# Redesigning a minibinder against a WYL domain-containing protein from Oscillatoriales

Target sequence: MFNEKTIEKIRASIFIALGDKDFFTRSQLLEALNRTGLKISSSQFTRDVELLSQCNIKGFTHFKYDKGYDRKSCEAMIAYRSLATSRGRAQAVYHLNTIIDLLEDNDNEQRSDYTTIECEATTVC

Starting binder sequence: SEEEEEEEEELERALLKIAAKILISFLRAAAEKMKKSGASSKKIRKFFKKAKAHMKELDEEAVKELEEIEEEIEEEQ

Computed backbone of the complex, before any changes:
Amino acid sequence: MFNEKTIEKIRASIFIALGDKDFFTRSQLLEALNRTGLKISSSQFTRDVELLSQCNIKGFTHFKYDKGYDRKSCEAMIAYRSLATSRGRAQAVYHLNTIIDLLEDNDNEQRSDYTTIECEATTVC
Amino acid sequence: SEEEEEEEEELERALLKIAAKILISFLRAAAEKMKKSGASSKKIRKFFKKAKAHMKELDEEAVKELEEIEEEIEEEQ
């Protein structure tokens, strides 16, 4: 049952489900996933949260005891589920880790712009 | 059936577009933070080069969106 109107509703639901909120409870994020056609069980959600927290997906934040998620973590979960559903778990982890590693390199911009290996041999001739 | 395969392919493309949009949002935020922190134009271009190379593996149309974002950030210079 995935005609063009269903696909359009999935896209719209993802952008509408998160809106401009900065914090989501577990139930709110599960509901957002359900509305996007990325429905998962509560136990699968818990395993996905553990995966995003443990496998060097360092943008993911899980607020203990109140079981809440900031917007970036919600977006990371939706991206992960979208990739896992379309490409499989291994590809989902690969793409997310690669992007997050790129973001962390940016956060470490204390490194000098002059640190480039390509320039080391320019004087030889 | 052919109809089921076509619908699954459309869903797959839609899900990839959703993921790409989210990842591009992360990349844009990082590039804007780099610029606010005083990163050189060369460093920002290197960041986008890596970002475009990766996103091409996921969704080739995302590369065009990243090029537009790169131009926007350079113009704010």

All structures and binding effects described here were predicted by computer, and none was measured.

## L16V + I18T

On the binder's first helix, L16 lay against the target's R87, and I18 against its R11 and I14. Replacing both improved the modelled interface, making this the best design so far. V16 still met R87, while T18 touched the target's I10 and I14. Binder A19 reached target A79, although binder L58 left target L83. Smaller side chains may have let the helix settle closer, but neither replacement can be credited alone.

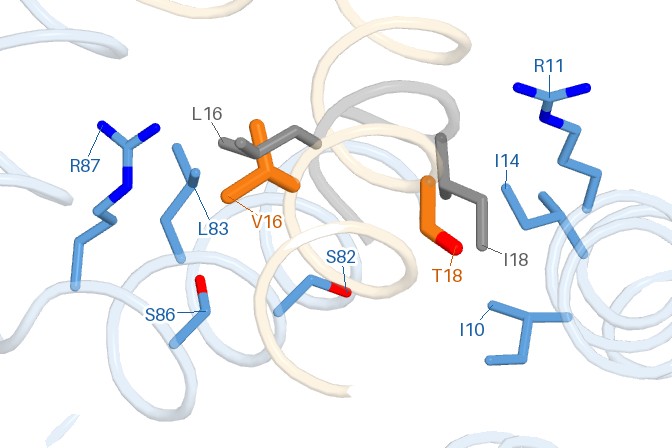
L16V + I18T near target I10, R11, I14 and R87, with old side chains gray, new ones orange and target residues blue. These views use one predicted model apiece and draw its polar contacts as dashes; the description keeps to bonds found in a majority of the models.

## E10K + E12N

Earlier in that helix, E10 grazed the target's N3 and E12 rested against its S86. The modelled interface held steady, and the pair was not kept. K10 formed a salt bridge with target E4, and N12 stayed beside S86. An exposed charge pair often gains little over contact with water, which may apply here.

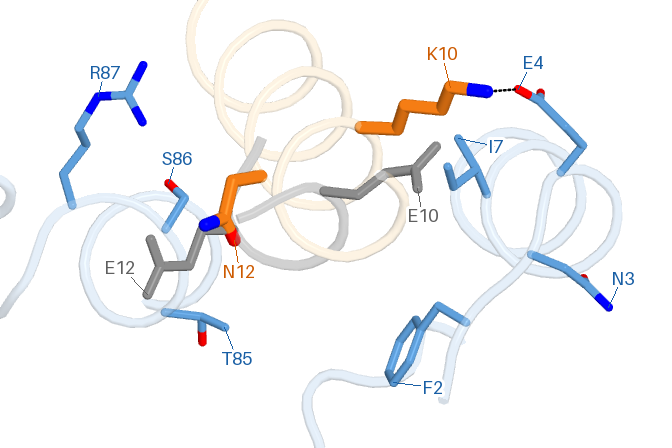
E10K + E12N near target N3, E4 and S86.

## V16L + K50E

Binder V16 touched target R87, while K50, on the second helix, lay along target L102. With these replacements the modelled interface deteriorated, so both were dropped. L16 reached S86 as well as R87, E50 stayed against L102, and binder E12 paired with R87. Binder L58 regained target L83, but binder T18 and A19 lost target I14 and A79. Restoring leucine may have undone the closer fit, though the charge reversal could also be responsible.

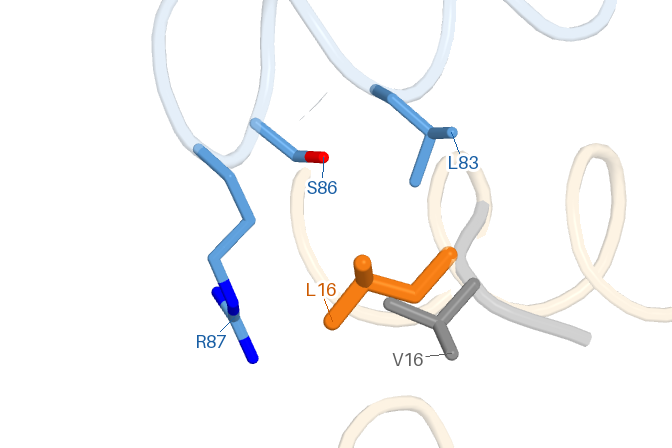
V16L beside target L83, S86 and R87.

## V16I + K17R

Binder V16 sat against target R87, and its neighbour K17 only brushed target I7 and R11. The modelled interface was essentially unchanged, and the best design so far stood. I16 touched both S86 and R87, while R17 brought its positive charge close to R11. Extra contact and repulsion may have cancelled, or both may have been minor.

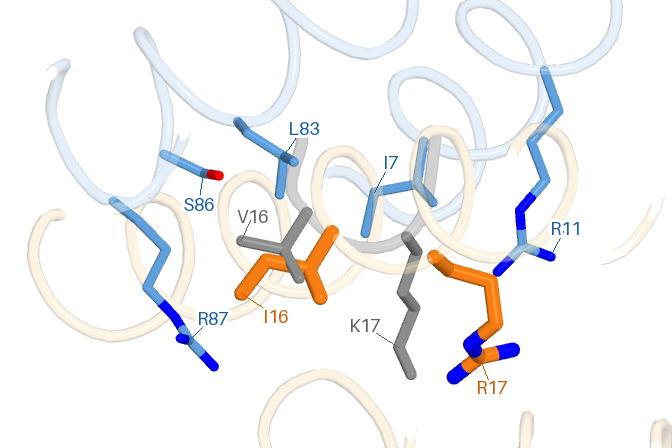
V16I + K17R near target R11, S86 and R87.

## E12Q + K17E

The binder's E12 contacted target S86, and K17 lay at the fringe of target I7 and R11. This design left the modelled interface about where it was and was set aside. Q12 hardly reached S86, while binder E17 and E10 each formed a salt bridge with R11. Even complementary charges apparently counted for little at this edge.

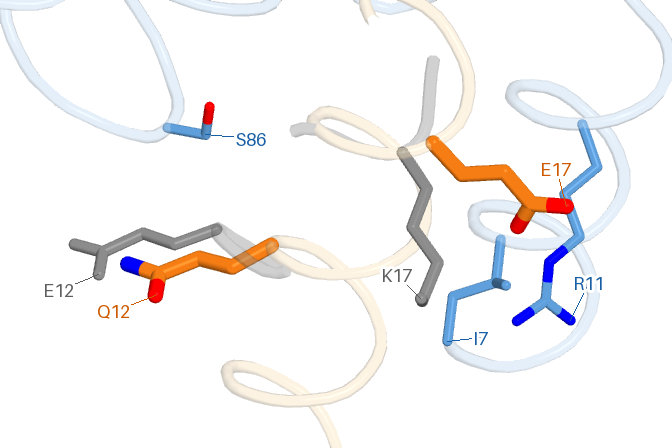
E12Q + K17E near target I7, R11 and S86.

## E10N + K17R

Binder E10 had made only glancing contact with target N3, as had K17 with target I7 and R11. Replacing them made no appreciable difference to the modelled interface, and neither change was retained. Neither N10 nor R17 held a steady contact with the target, suggesting that both positions were largely dispensable.

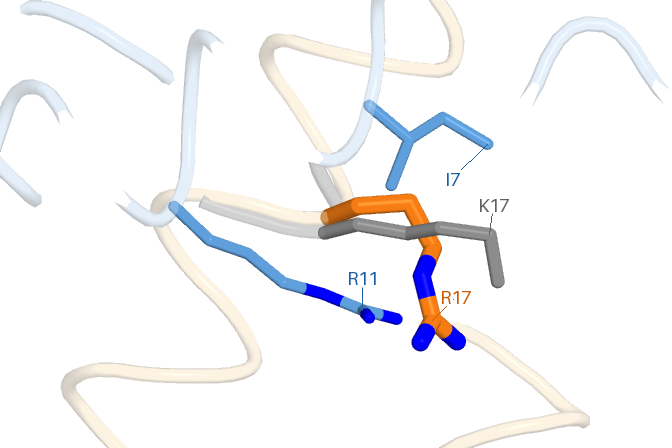
K17R near target I7 and R11.

## A14V + I22L

In the first helix, A14 touched target I7, and I22 nestled among target E75, I78 and A79. The modelled interface deteriorated, and the design was discarded. V14 and L22 kept the same partners, but binder A19 lost target A79 while binder L58 regained target L83. Valine's added bulk or leucine's different branching may have shifted the helix, although the contacts do not show which.

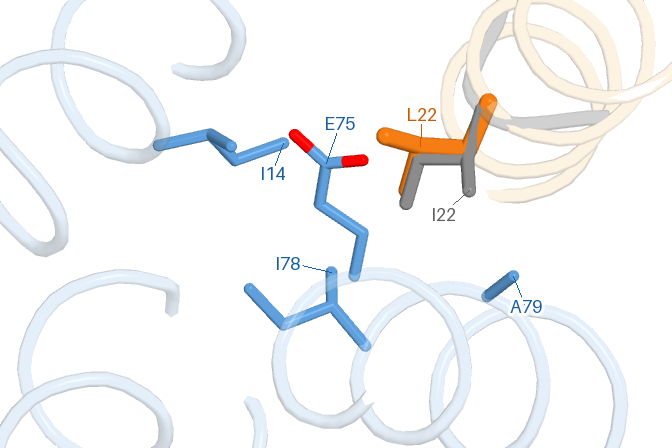
I22L beside target I14, E75, I78 and A79.

## K50H + A51M

Both binder residues faced the target's L102, with K50 resting on it and A51 just reaching it. Here the modelled interface deteriorated, leaving the best design so far in place. M51 settled against L102, but H50 had no stable partner. Binder L27 gained target L103, whereas binder F47 lost L102 and N106. The longer methionine may have crowded out a useful aromatic contact.

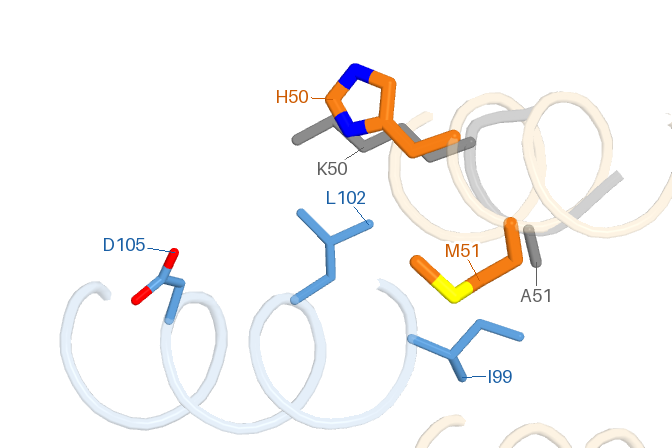
K50H + A51M near target I99, L102 and D105.

## E12Y + L23V

Binder E12 lay beside target S86, and L23, midway along the first helix, touched target I99. The modelled interface neither improved nor deteriorated appreciably, so the pair was not adopted. Y12 and V23 kept those same partners. Position 12 seemed indifferent to side-chain type, and a smaller hydrophobic residue at 23 could evidently still reach I99.

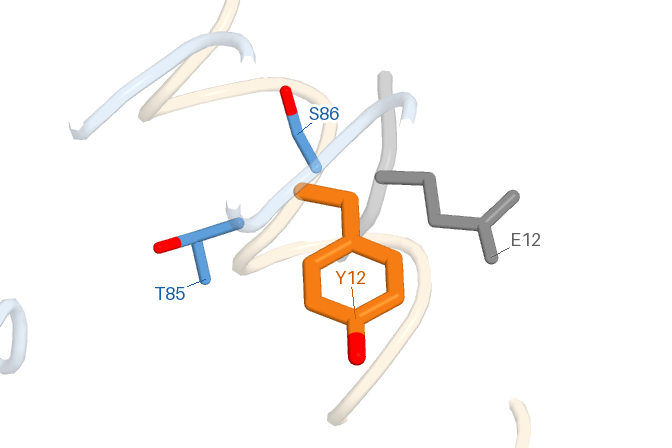
E12Y near target T85 and S86.

## L23F + S37R + H54K

Binder L23 contacted target I99, while S37 had no steady partner. On the second helix, H54 hydrogen-bonded to target H95 and lay against H95, T98 and I99. Together the replacements improved the modelled interface and gave a new best design so far.

F23 spread across the target's A79, L83, H95, L96 and I99. R37 formed a salt bridge with target D107, and K54 retained only T98. The aromatic ring probably filled a largely hydrophobic pocket that leucine had left partly empty, though its contribution was not isolated.

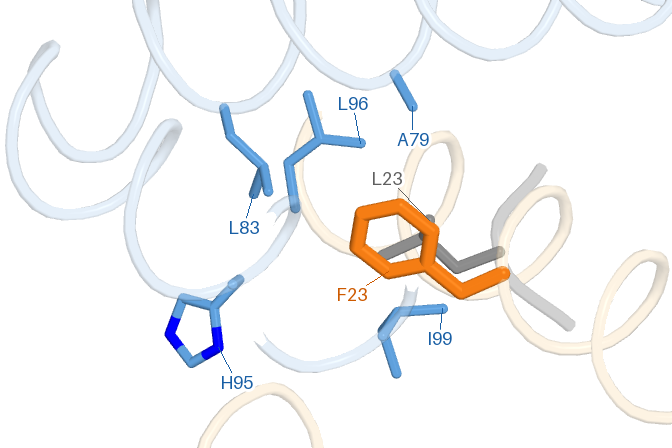
L23F among target A79, L83, H95, L96 and I99.

## A14Y + F23T + F47Q

Binder A14 skimmed target I7 and R11, F23 occupied the pocket between target A79 and I99, and F47 covered target L102 and N106. The modelled interface deteriorated sharply, and the design was rejected. No reliable binding arrangement emerged, so new contacts could not be assigned. Exchanging both rings for polar groups probably removed important hydrophobic burial, and tyrosine may have added crowding.

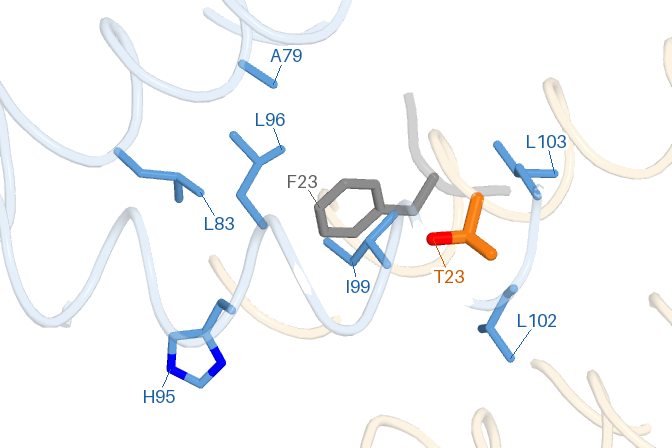
F23T with target A79, L83, H95, L96 and I99.

## F23N + F47I

This design replaced the same binder rings, F23 in the pocket beside target L83 and L96, and F47 against target L102 and N106. A large deterioration of the modelled interface followed, and neither replacement was kept. The binder could not be placed with confidence. Position 47 remained hydrophobic this time, which points toward the polar N23, although isoleucine may also have been a poor substitute for a ring.

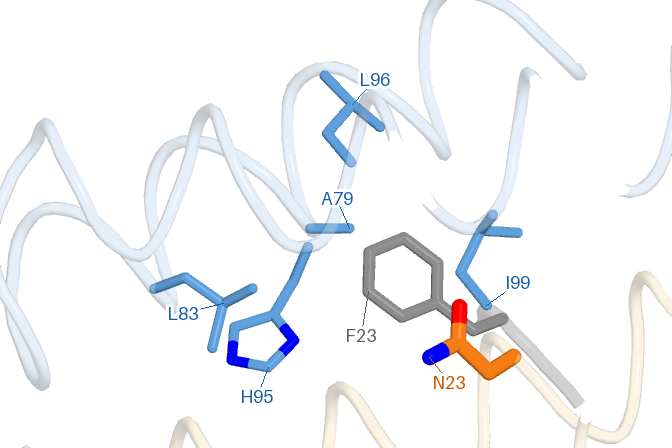
F23N laid onto the earlier design's pose, among target A79, L83, H95, L96 and I99.

## T18Q + F26W

On the first helix, T18 touched target I14, while F26 lay against target K72, E75, A76 and L103. The modelled interface improved, and this became the best design so far.

Q18 rested on target I78 and hydrogen-bonded to target S82. W26 gave up K72, kept its other partners, reached target L96 and I100, and hydrogen-bonded to E75. Binder L15 and M55 also gained target L38 and I99, respectively. Tryptophan offers a broad nonpolar face and a ring NH, while glutamine extends a polar group farther than threonine. Either or both could explain the gain.

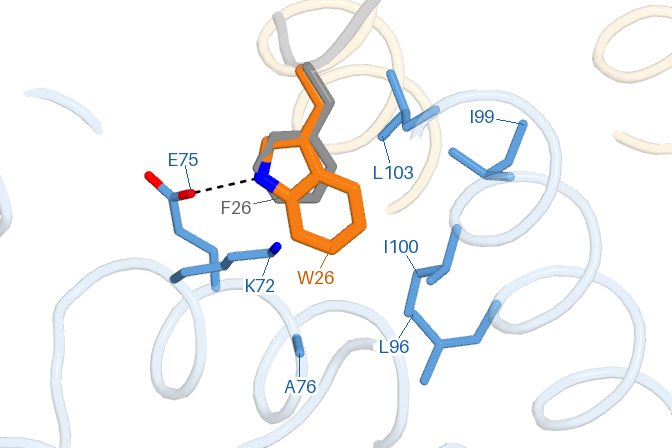
F26W among target K72, E75, A76, L96, I100 and L103.

## E57D + L58M

On the second helix, E57 hydrogen-bonded to target Y94. L58 touched target L83 and H95 and made a backbone hydrogen bond to target R87. The modelled interface stayed much the same, and the pair was not carried forward. M58 preserved leucine's contacts, while the shorter D57 only grazed R87, Y94 and H95. The bond to Y94 therefore seemed expendable.

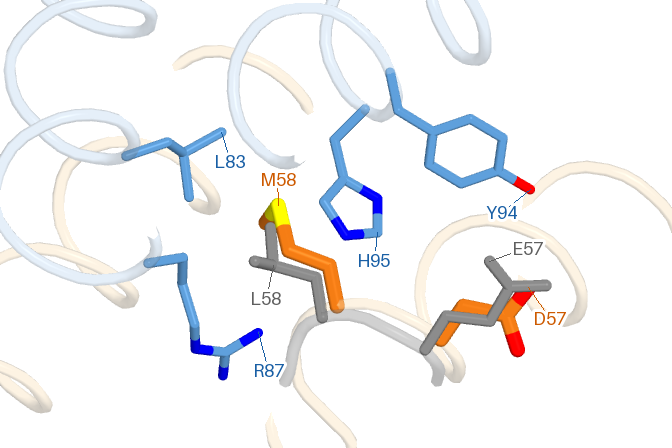
E57D + L58M near target L83, R87, Y94 and H95.

## K50R + A51E + K54I

Along the same helix, K50 leaned on target L102, A51 lightly touched it, and K54 met target T98. The modelled interface deteriorated severely, so the best design so far was retained. No dependable pose remained to inspect. Forcing a charged glutamate toward the nonpolar L102 is a plausible cause, but the other replacements may have contributed.

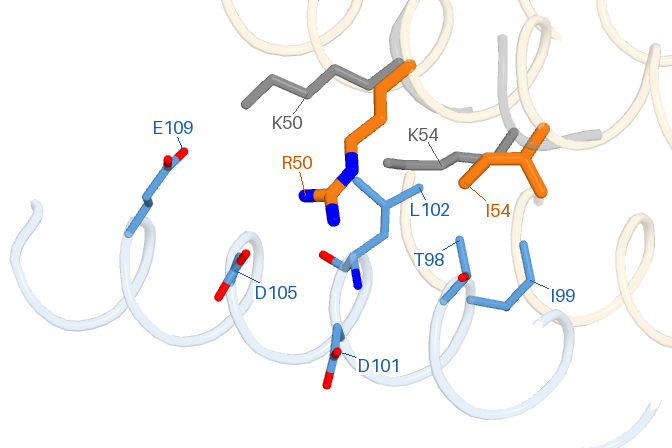
K50R + K54I laid onto the earlier design's pose, near target T98, D101, L102 and D105.

## A19W + K21V + F23N

Binder A19 fitted against target A79 and L83, K21 had no lasting contact, and F23 filled the adjoining pocket. These replacements were abandoned after the modelled interface deteriorated greatly. The binder's placement became uncertain. Tryptophan probably demanded more room than position 19 offered, while asparagine would have left the pocket underfilled and more polar.

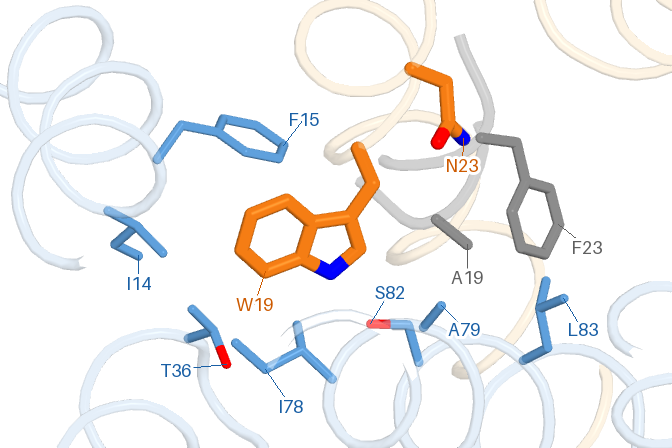
A19W + F23N laid onto the earlier design's pose, near target I78, A79, S82 and L83.

## L15T + I22R + W26Y

Binder L15 contacted target L38, S82, T85 and S86, and I22 met target E75, I78 and A79. W26 bonded to E75 and lay against target A76, L96, I100 and L103. The modelled interface deteriorated steeply, with no trustworthy pose, and the design was dropped. Smaller side chains at 15 and 26 may have lost hydrophobic contact, while R22 may have buried a charge. These effects could not be separated.

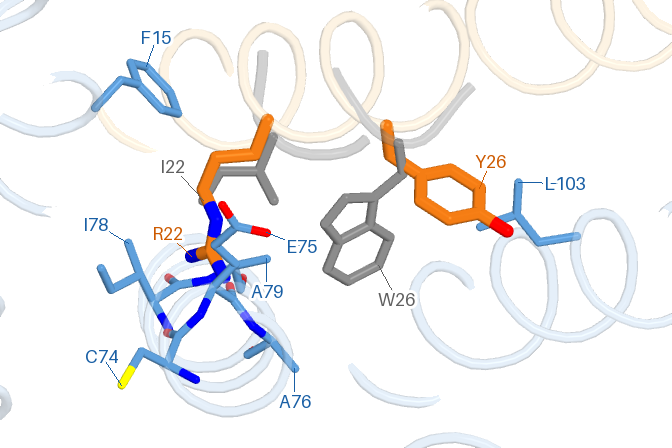
I22R + W26Y laid onto the earlier design's pose, near target E75, A76, I78, A79 and L103.

## The best design overall

The best design carried L16V + I18Q + L23F + F26W + S37R + H54K. Its modelled interface was confidently predicted and greatly improved over the start.

Final binder sequence: SEEEEEEEEELERALVKQAAKIFISWLRAAAEKMKKRGASSKKIRKFFKKAKAKMKELDEEAVKELEEIEEEIEEEQ

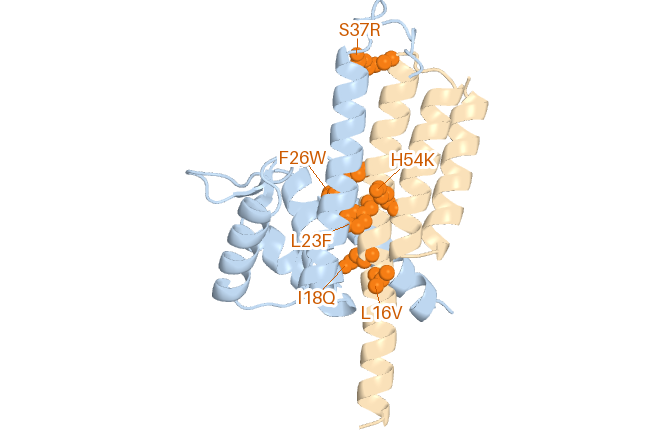
The whole final complex, with the target pale blue, the binder pale orange and side chains that differ from the start as orange spheres.

## What this target wants from a binder

The predictions favor a hydrophobic first helix with aromatic anchors: F23 in the pocket formed by target A79, L83, H95, L96 and I99, and W26 against target A76, L96, I100 and L103, bonded to E75. Around these they favor binder L15, a compact V16, a small A19, I22, and Q18 reaching target S82. On the second helix, they favor F47 over target L102 and N106, a small residue at 51, and leucine or methionine at 58.

Binder positions 10, 12 and 17 appeared tolerant, and new salt bridges there brought no predicted gain. Even the bridge from binder R37 to target D107 was absent from the final model. The predictions argue against polar residues at 23, bulk at 19, charge at 22 or 51, and losing the ring at 47. Because replacements always came in groups, each preference remains an inference.